Side-chain swaps in an antibody Fv against the milA carrier domain

The surface this antibody covered was a patch of loops and adjoining helical residues on the carrier domain of milA, a highly reducing polyketide synthase from Cordyceps militaris. It mixed leucines, valines and prolines with aspartates and glutamines. All structures and outcomes here came from computation, and none was measured.

Target sequence: DMIFRAFQTVLQKLLRLPADQPVPAEVQILDLGVDSLVAVKMRQWFLKELQVNMPVMKLIGGATVSQVVWSVVHQI

Starting Fv: VH: QVQLVQSGAEVKKPGSSVKVSCKASGGTYYYVIYSWVRQAPGQGLEYLGYIDLYDGDTNYNEKFKGRVTITADKSTSTAYMELSSLRSEDTAVYYCARSYSVPGRKRLGFGVWGQGTMVTVSS VL: DVVMTQSPLSLPVTLGQPASISCRSSQSLLDSNGFNHLNWFQQRPGQSPRRLIVKAFVRSSGVPDRFSGSGSGTDFTLKISRVEAEDVGVYYCMQSLQLPLTFGQGTKLEIK

The predicted pose of the binder on its target:
Amino acid sequence: DMIFRAFQTVLQKLLRLPADQPVPAEVQILDLGVDSLVAVKMRQWFLKELQVNMPVMKLIGGATVSQVVWSVVHQI
Amino acid sequence: QVQLVQSGAEVKKPGSSVKVSCKASGGTYYYVIYSWVRQAPGQGLEYLGYIDLYDGDTNYNEKFKGRVTITADKSTSTAYMELSSLRSEDTAVYYCARSYSVPGRKRLGFGVWGQGTMVTVSS
Amino acid sequence: DVVMTQSPLSLPVTLGQPASISCRSSQSLLDSNGFNHLNWFQQRPGQSPRRLIVKAFVRSSGVPDRFSGSGSGTDFTLKISRVEAEDVGVYYCMQSLQLPLTFGQGTKLEIK
Repeated sequence: DMIFRAFQTVLQKLLRLPADQPVPAEVQILDLGVDSLVAVKMRQWFLKELQVNMPVMKLIGGATVSQVVWSVVHQI
Repeated sequence: QVQLVQSGAEVKKPGSSVKVSCKASGGTYYYVIYSWVRQAPGQGLEYLGYIDLYDGDTNYNEKFKGRVTITADKSTSTAYMELSSLRSEDTAVYYCARSYSVPGRKRLGFGVWGQGTMVTVSS
Repeated sequence: DVVMTQSPLSLPVTLGQPASISCRSSQSLLDSNGFNHLNWFQQRPGQSPRRLIVKAFVRSSGVPDRFSGSGSGTDFTLKISRVEAEDVGVYYCMQSLQLPLTFGQGTKLEIK
């Protein structure tokens, strides 16, 4: 839940999404327009803030919000 | 998980109008785009237009020359498509499809589709 | 308008064998960020379309891994590694780079 909320903040910052609604857990990140540049910034955020490796190919390869969150949870 | 449920079949006379609804259920996220596509019997898919609920932007396929009007009601999570001056060749199944809106870019991926609404135009 | 051309239009396949469907666009679908705005849809008999592939390569959630997409620019391919009975239907490509959005004519996949 905390990881889910933190990831929402990153999505909102990097995609400039409005803060009033979280992106649903089932949404594939690719459908929100995450490109390679945004994916690299997301990887940097995960490493810096959570000390977690998040491969760029996972972020642009069809992962959903929930799949990314679960991946992080399993590394911590 | 989100489902798009469309209004029921319609039989119309030439020259009249039809308005098809598309209601989203199973979710409350509203930064979305509703698009409309039709399919004549035995034929392929044809894009009609969209409405972006984030900013109210609309787009219409020029082929229809202003006969299509697409609207939405955020409070009921319902999109509408109205086709006027109906002709027999407008007989088709009309589908709604949903995509996500991101500021500055339209992501028209059509990830969720409604069940379709048959519109029959006959004299 | 971007014209999308599919081949073959009719594709009889033996169960368990691979299938390949081609889609060609009249203009490049590659954007400045290196992504191809080409999508694949499946329409089973009597059903609405269902998205299989987005951005040329990426499977939609819940789509079996026997479906894969490839290609870039103007030439794209959908492959089914081993056709199953449930794969019967019509397959459409769609470009989402330019308005109006345009579809290929459809490829009807049938079991021999």

H: marks the binder's heavy chain and L: its light chain, while residues without a prefix belong to the target. Numbering is sequential along each chain and follows no antibody scheme.

In the starting model, CDR-H1 lay along the target loop from Pro18 to Pro24, and CDR-H3 covered Leu17, Val27 and the stretch from Asp31 to Gly33. The light chain met Gln28, Leu30, Asp31, Asp35 and Gly61. Each mutant was built from and compared with the working design, meaning the best sequence up to that point.

1. The first mutant changed H:serine 101 to leucine in CDR-H3, where the serine only grazed Leu17. Here's what the swap did to this binder: it lowered predicted affinity, so the serine stayed. Leucine gained no better hold on Leu17, and H:Tyr54 lost its packing against Pro18. The extra bulk may have nudged the neighbouring loops without finding anything to fill.

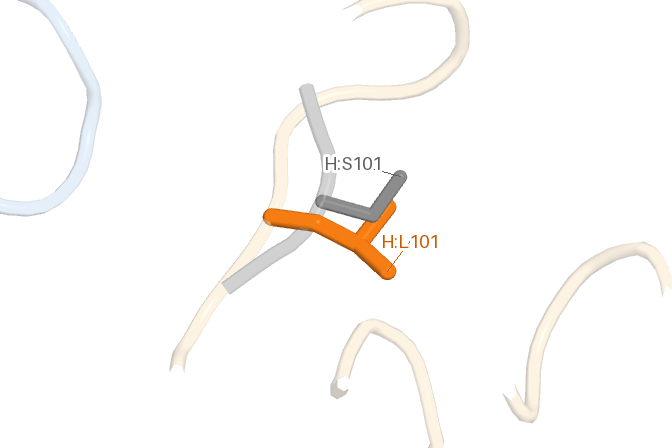
H:serine 101 to leucine, with the old side chain in gray and the new in orange; target residues, blue in close-ups, are too distant to appear here. Each close-up shows one of several predicted models, with close polar atoms joined by dashes; the text counts only contacts that most of the models share.

2. In CDR-L2, L:valine 58 to glutamine replaced a side chain resting against Leu30 and Gly61. The predicted affinity trailed that of the working design, and the swap was dropped. Glutamine still touched Leu30 and hydrogen-bonded to the Ile60 backbone, but the Gly61 contact disappeared and L:Lys55 came away from Leu30. Compact nonpolar packing was apparently worth more here than the new bond.

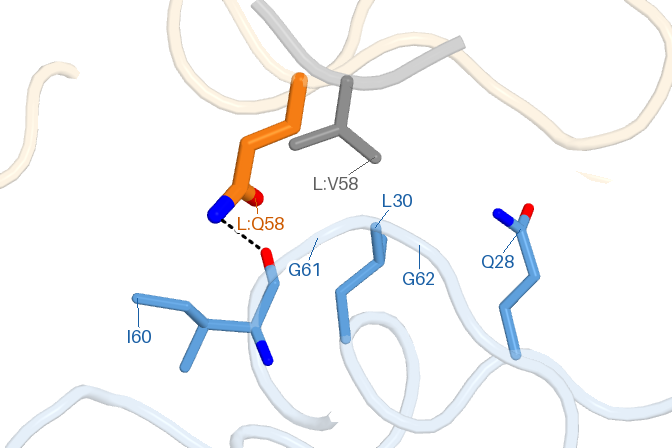
L:valine 58 to glutamine beside target Gln28, Leu30, Ile60, Gly61 and Gly62.

3. This mutant combined H:tyrosine 29 to arginine in CDR-H1 with L:serine 61 to leucine in CDR-L2. The tyrosine had lain across Gln21, Pro22, Val23 and Pro24, and the serine had made a backbone hydrogen bond to Gln28. With both applied, predicted binding was greatly reduced, and neither was kept. The complex could not be modelled reliably, so there were no new contacts to read. Removing a ring from a proline-rich surface was a plausible cause, but the pair left the blame unassigned.

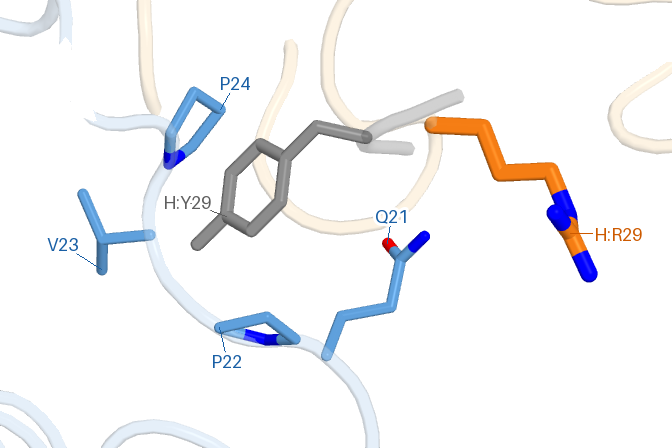
H:tyrosine 29 to arginine, laid onto the earlier design's pose, with target Gln21, Pro22, Val23 and Pro24.

4. H:tyrosine 100 to glutamate altered the CDR-H3 residue that covered Val27, Asp31 and Leu32. The swap lowered predicted affinity sharply and was discarded. No dependable binding pose emerged. Glutamate would have removed the aromatic cover from a largely nonpolar spot and put a negative charge near Asp31, and either could have contributed.

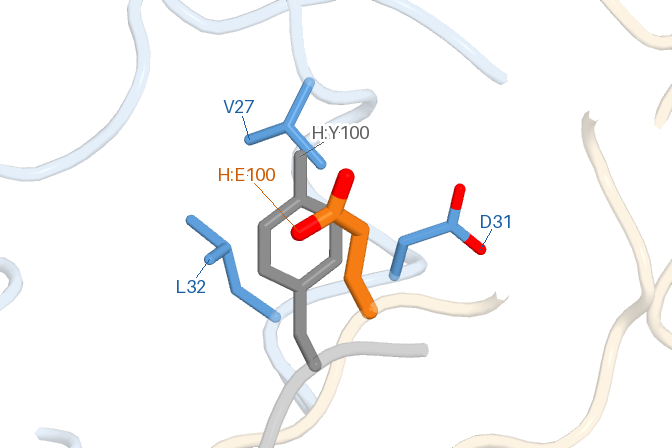
H:tyrosine 100 to glutamate with target Val27, Asp31 and Leu32.

5. Further along CDR-H3, H:arginine 107 to asparagine shortened a side chain that leaned on Asp31 and Gly33. The predicted affinity exceeded that of the working design, and this mutant took its place. Asparagine kept that packing and added hydrogen bonds to the backbone of Leu30 and Asp31. A shorter polar group seemed to suit this spot, even though H:Thr28 lost its hydrogen bond to Gln21, and H:Tyr30 and H:Tyr31 lost theirs to Asp20.

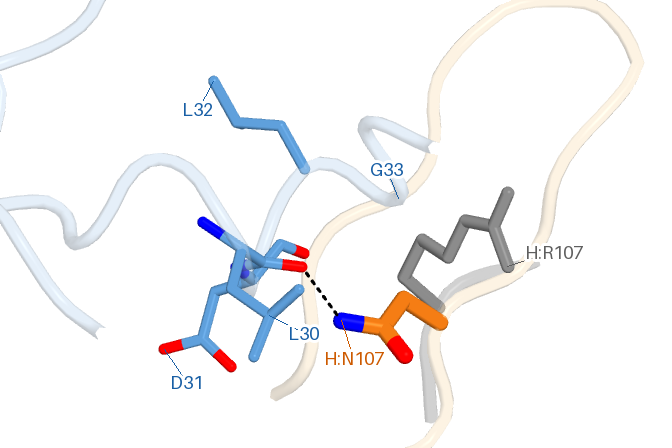
H:arginine 107 to asparagine next to target Leu30, Asp31, Leu32 and Gly33.

6. L:arginine 59 to leucine changed a CDR-L2 residue whose backbone hydrogen-bonded to Gln28. With the swap applied, predicted binding was roughly maintained, and the working design kept its arginine. Leucine made the same bond. Because the contact ran through the main chain, the identity of the side chain probably mattered little.

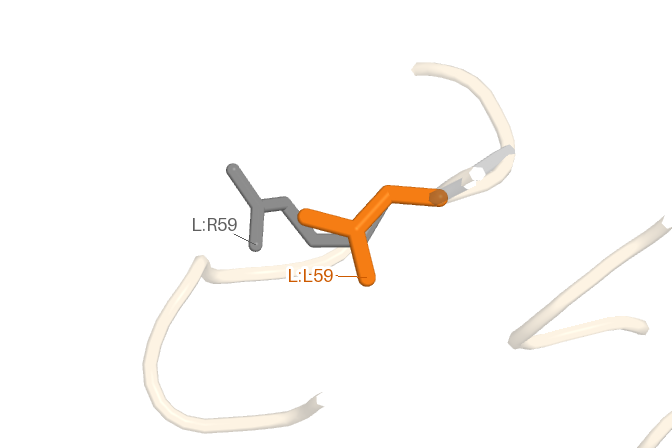
L:arginine 59 to leucine, with no target residue near enough to be drawn.

7. Next came H:tyrosine 29 to histidine, at a point when the tyrosine was touching Gln21, Val23 and Pro24. Here's what that did: it cut predicted affinity by a large margin, so tyrosine remained. Histidine merely brushed Gln21, and new packing by H:Thr28 on Gln21 and H:Tyr31 on Val23 did not compensate. This swap isolated the position, and it suggested that a smaller, more polar ring could not cover the loop as tyrosine had.

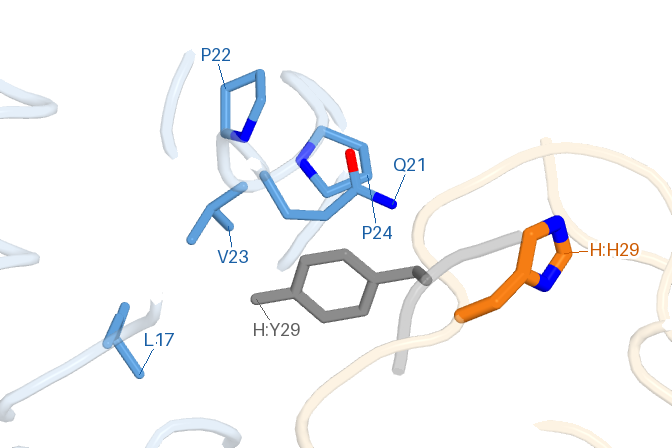
H:tyrosine 29 to histidine with target Leu17 and the loop from Gln21 to Pro24.

8. H:tyrosine 100 to tryptophan enlarged the ring that sat on Val27, Asp31 and Leu32. The computed affinity about equalled that of the working design, which was left alone. Tryptophan held those contacts and reached Pro24. H:Thr28 and H:Tyr30 recovered their hydrogen bonds to Gln21 and Asp20, respectively, and H:Tyr30 met Pro18, while H:Tyr29 slipped off Val23. Set beside the glutamate mutant, this implied that an aromatic face mattered but extra size brought no net benefit.

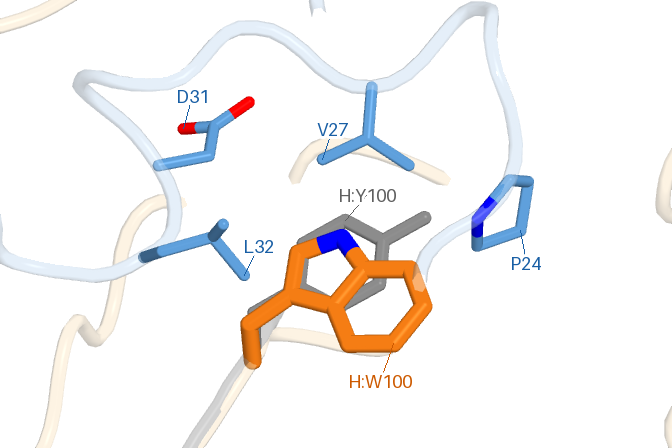
H:tyrosine 100 to tryptophan among target Pro24, Val27, Asp31 and Leu32.

9. This mutant paired H:arginine 105 to valine in CDR-H3 with L:lysine 55 to phenylalanine in CDR-L2. The arginine had rested on Gly33 and the lysine on Leu30. With both in place, predicted binding was reduced, and the pair was set aside. Valine only skimmed Leu32 and Gly33, while phenylalanine kept the Leu30 contact. H:Tyr100 lost Asp31, although H:Val102 picked up Leu32 and H:Thr28 bonded to Gln21. These mixed changes did not reveal which swap was responsible.

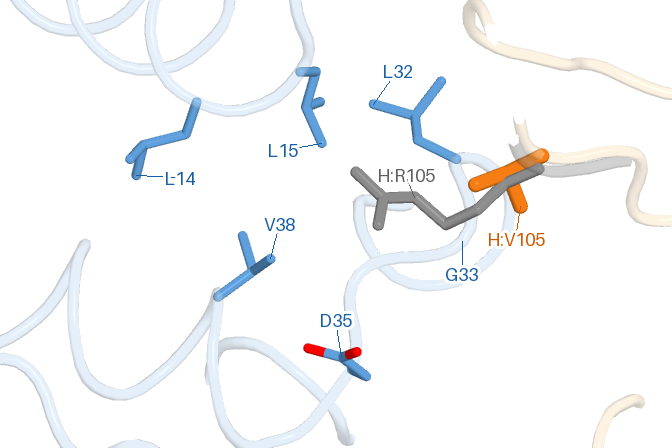
H:arginine 105 to valine near target Leu15, Leu32, Gly33 and Asp35.

10. H:arginine 105 to isoleucine changed the same residue over Gly33, this time alone. It left predicted affinity essentially unchanged and was not carried forward. Isoleucine hardly reached Gly33, and H:Thr28 regained its backbone bond to Gln21. Since a branched nonpolar residue was tolerated here, suspicion for the previous result shifted toward L:Phe55, though that swap was never tested by itself.

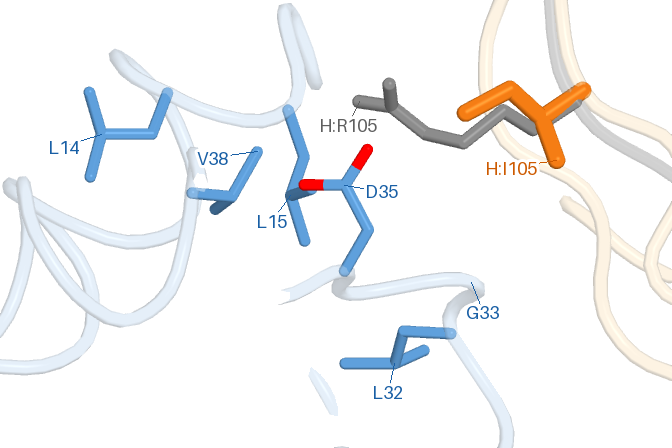
H:arginine 105 to isoleucine near target Leu15, Leu32, Gly33 and Asp35.

11. In CDR-H1, H:tyrosine 30 to glycine removed a side chain that lay against Gln21. The predicted affinity surpassed that of the working design, so the glycine was carried forward along with H:Asn107. It made a backbone hydrogen bond to Gln21, and neighbouring H:Tyr31 recovered its bond to Asp20. Shedding the ring may have let the loop settle into a better position for these polar contacts.

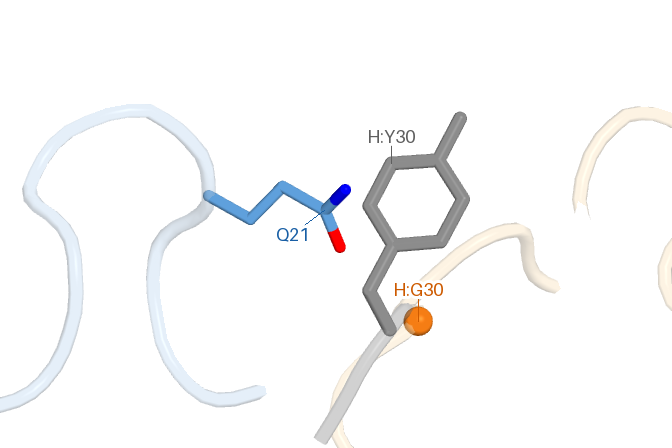
H:tyrosine 30 to glycine beside target Gln21.

12. The next swap was H:arginine 105 to asparagine. In the updated working design, the arginine touched Gly33, hydrogen-bonded to its backbone and formed a salt bridge with Asp35. With asparagine there, modelled binding was about maintained, and arginine stayed. Only a glancing contact with Gly33 survived. The lost interactions were presumably worth little on balance, as often happens when a flexible charged side chain must give up water and mobility to make them.

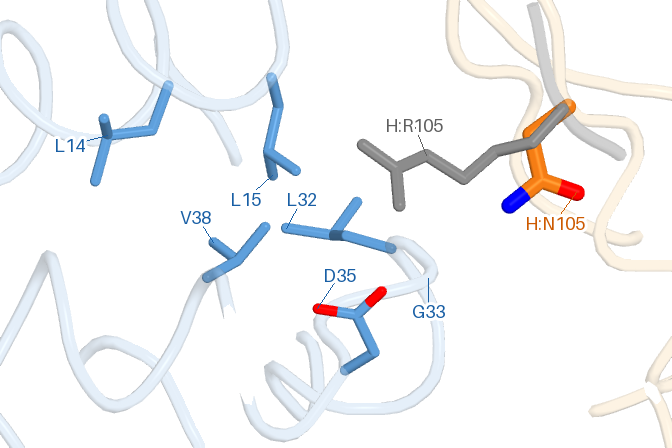
H:arginine 105 to asparagine near target Leu15, Leu32, Gly33 and Asp35.

13. H:asparagine 107 to histidine replaced the residue that was hydrogen-bonding to the backbone of Leu30 and Asp31. Here's what the swap did: it kept predicted affinity about level, so asparagine held its place. Histidine bonded to the Asp31 backbone and packed against that residue, giving up the Leu30 bond, while H:Val102 gained contact with Leu15. Either of these polar side chains, both shorter than arginine, appeared to fit.

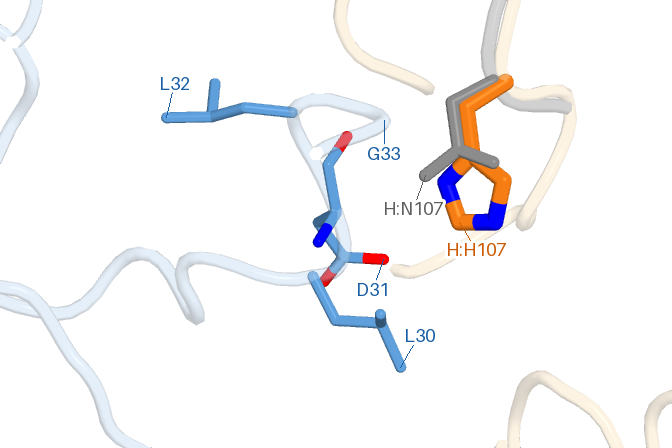
H:asparagine 107 to histidine next to target Leu30, Asp31, Leu32 and Gly33.

14. H:proline 103 to tyrosine changed the CDR-H3 residue that sat against Arg16. The predicted affinity fell short of the working design's, and proline was retained. Tyrosine also packed against Arg16, and H:Val102 reached Leu15, so the contacts did not explain the drop. One possibility was that proline's restricted backbone helped hold the loop in shape.

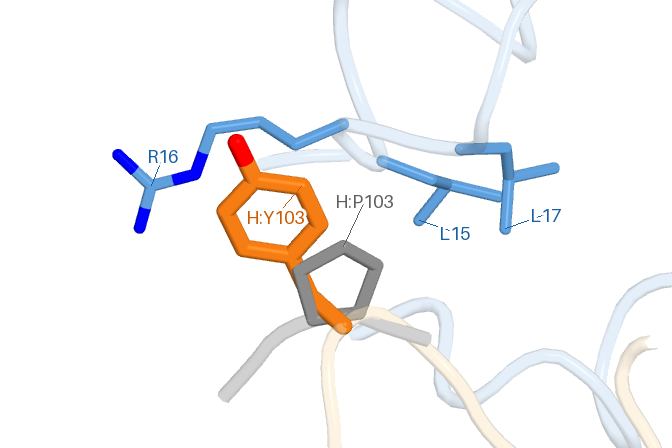
H:proline 103 to tyrosine with target Leu15, Arg16 and Leu17.

15. This mutant joined H:valine 102 to threonine in CDR-H3 with L:serine 61 to glutamine in CDR-L2. The valine had touched Leu17, and the serine's backbone had bonded to Gln28. With both applied, predicted binding was enhanced, and both entered the working design. Threonine, close to valine in shape but carrying a hydroxyl, kept Leu17 and hydrogen-bonded to the Leu32 backbone. Glutamine traded the serine's bond for packing against Gln28 and Thr64. Meanwhile H:Asn107 lost its bonds to the Leu30 and Asp31 backbone and settled against Leu32. Either swap, or both, could have supplied the gain.

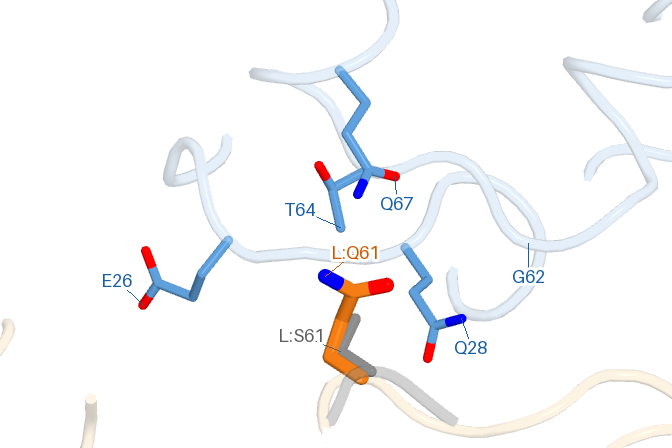
L:serine 61 to glutamine among target Glu26, Gln28, Gly62, Thr64 and Gln67.

16. In CDR-L1, L:phenylalanine 35 to lysine replaced a ring that contacted Leu30, Asp35 and Ile60. The swap left predicted affinity much as it was and was not adopted. Lysine touched only Asp35, with no salt bridge appearing, and L:Val58 lost Gly61. The contacts did not account for the even result, although general attraction to the aspartate might have offset the lost packing.

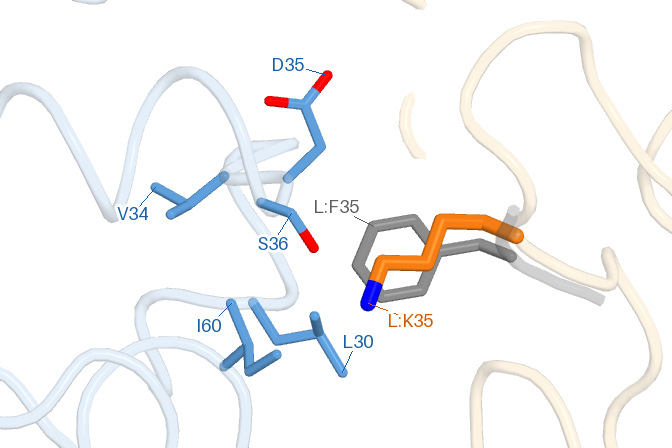
L:phenylalanine 35 to lysine with target Leu30, Val34, Asp35, Ser36 and Ile60.

17. H:glycine 30 to glutamine came together with H:arginine 105 to glutamine. The glycine had bonded to Gln21 through its backbone, and the arginine had both touched Gly33 and bonded to its main chain. The expected affinity roughly matched that of the working design, so neither was kept. H:Gln30 preserved the backbone bond and added packing on Gln21, while H:Gln105 touched Gly33 without bonding to it. Unless the effects cancelled, the earlier gain from H:Gly30 probably did not depend on glycine's unusual flexibility.

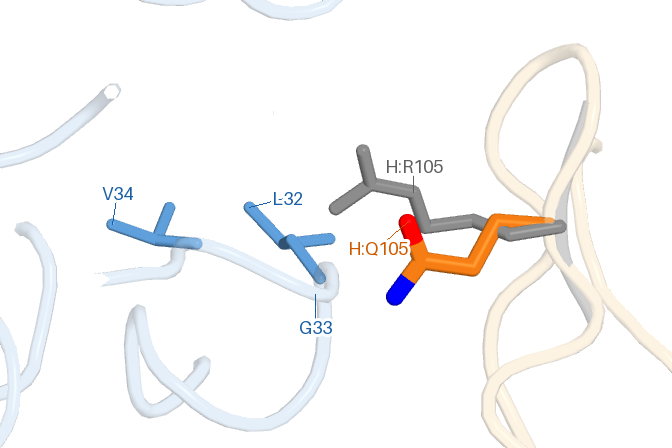
H:arginine 105 to glutamine beside target Leu32, Gly33 and Val34.

18. H:proline 103 to glutamate put an acid where the proline had rested on Arg16. With this swap applied, predicted binding was reduced, and proline stayed. Glutamate kept the packing and formed a salt bridge with Arg16, but contacts shifted elsewhere. H:Tyr31 gained Leu17 and exchanged its Asp20 bond for one to the Pro22 backbone, H:Tyr54 left Pro18 to bond with the Arg16 backbone, and H:Tyr29 lost Val23. As with tyrosine at this position, the loss of proline's constraint may have outweighed what the side chain offered.

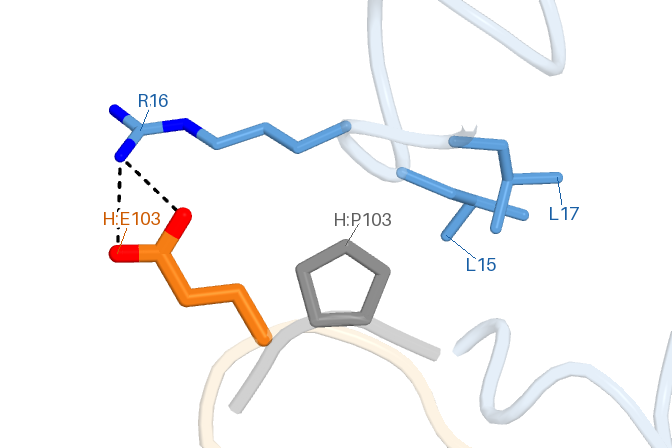
H:proline 103 to glutamate with target Leu15, Arg16 and Leu17.

The best design overall was mutant 15, which carried H:arginine 107 to asparagine, H:tyrosine 30 to glycine, H:valine 102 to threonine and L:serine 61 to glutamine. Its predicted binding was far better than that of the starting Fv, and its interface was modelled with confidence.

Final Fv: VH: QVQLVQSGAEVKKPGSSVKVSCKASGGTYGYVIYSWVRQAPGQGLEYLGYIDLYDGDTNYNEKFKGRVTITADKSTSTAYMELSSLRSEDTAVYYCARSYSTPGRKNLGFGVWGQGTMVTVSS VL: DVVMTQSPLSLPVTLGQPASISCRSSQSLLDSNGFNHLNWFQQRPGQSPRRLIVKAFVRSQGVPDRFSGSGSGTDFTLKISRVEAEDVGVYYCMQSLQLPLTFGQGTKLEIK

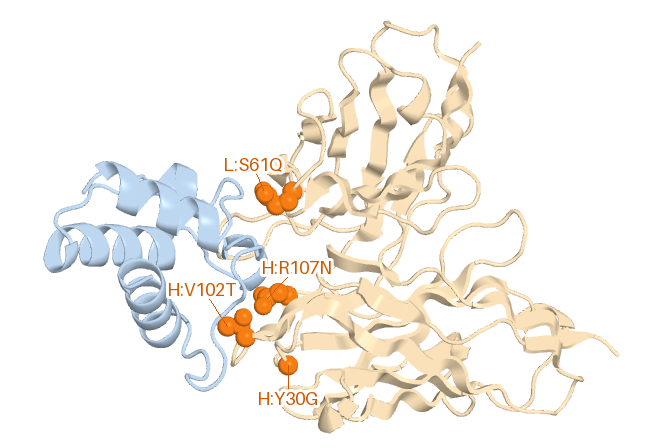
The whole final complex, with the target in pale blue, the binder in pale orange and the side chains that differ from the start as orange spheres.

For this target, the predictions favored large aromatics over the nonpolar patches: tyrosine at H:29 along Gln21 to Pro24, and tyrosine or tryptophan at H:100 over Val27, Asp31 and Leu32. Near the target backbone from Leu30 to Gly33, they preferred asparagine or histidine to arginine at H:107. Threonine at H:102 and glutamine at L:61 were favored as a pair. Proline suited H:103 against Arg16, compact valine suited L:58 against Leu30 and Gly61, and glycine did better than tyrosine at H:30, where the backbone could bond to Gln21.

The final model also had H:Tyr31 on Pro18, Asp20 and Gln21, H:Tyr54 on Pro18, L:Asn33 bonded to Asp35 and L:Arg51 in a salt bridge with Asp31, though no swap tested their importance. H:105, L:59 and L:35 tolerated the single swaps tried there.

The predictions argued most strongly against replacing the tyrosine at H:29 with a smaller polar ring or putting an acid at H:100. They also disfavored a bulky leucine at H:101, and giving up H:Pro103 or L:Val58, even in exchange for a new salt bridge or hydrogen bond.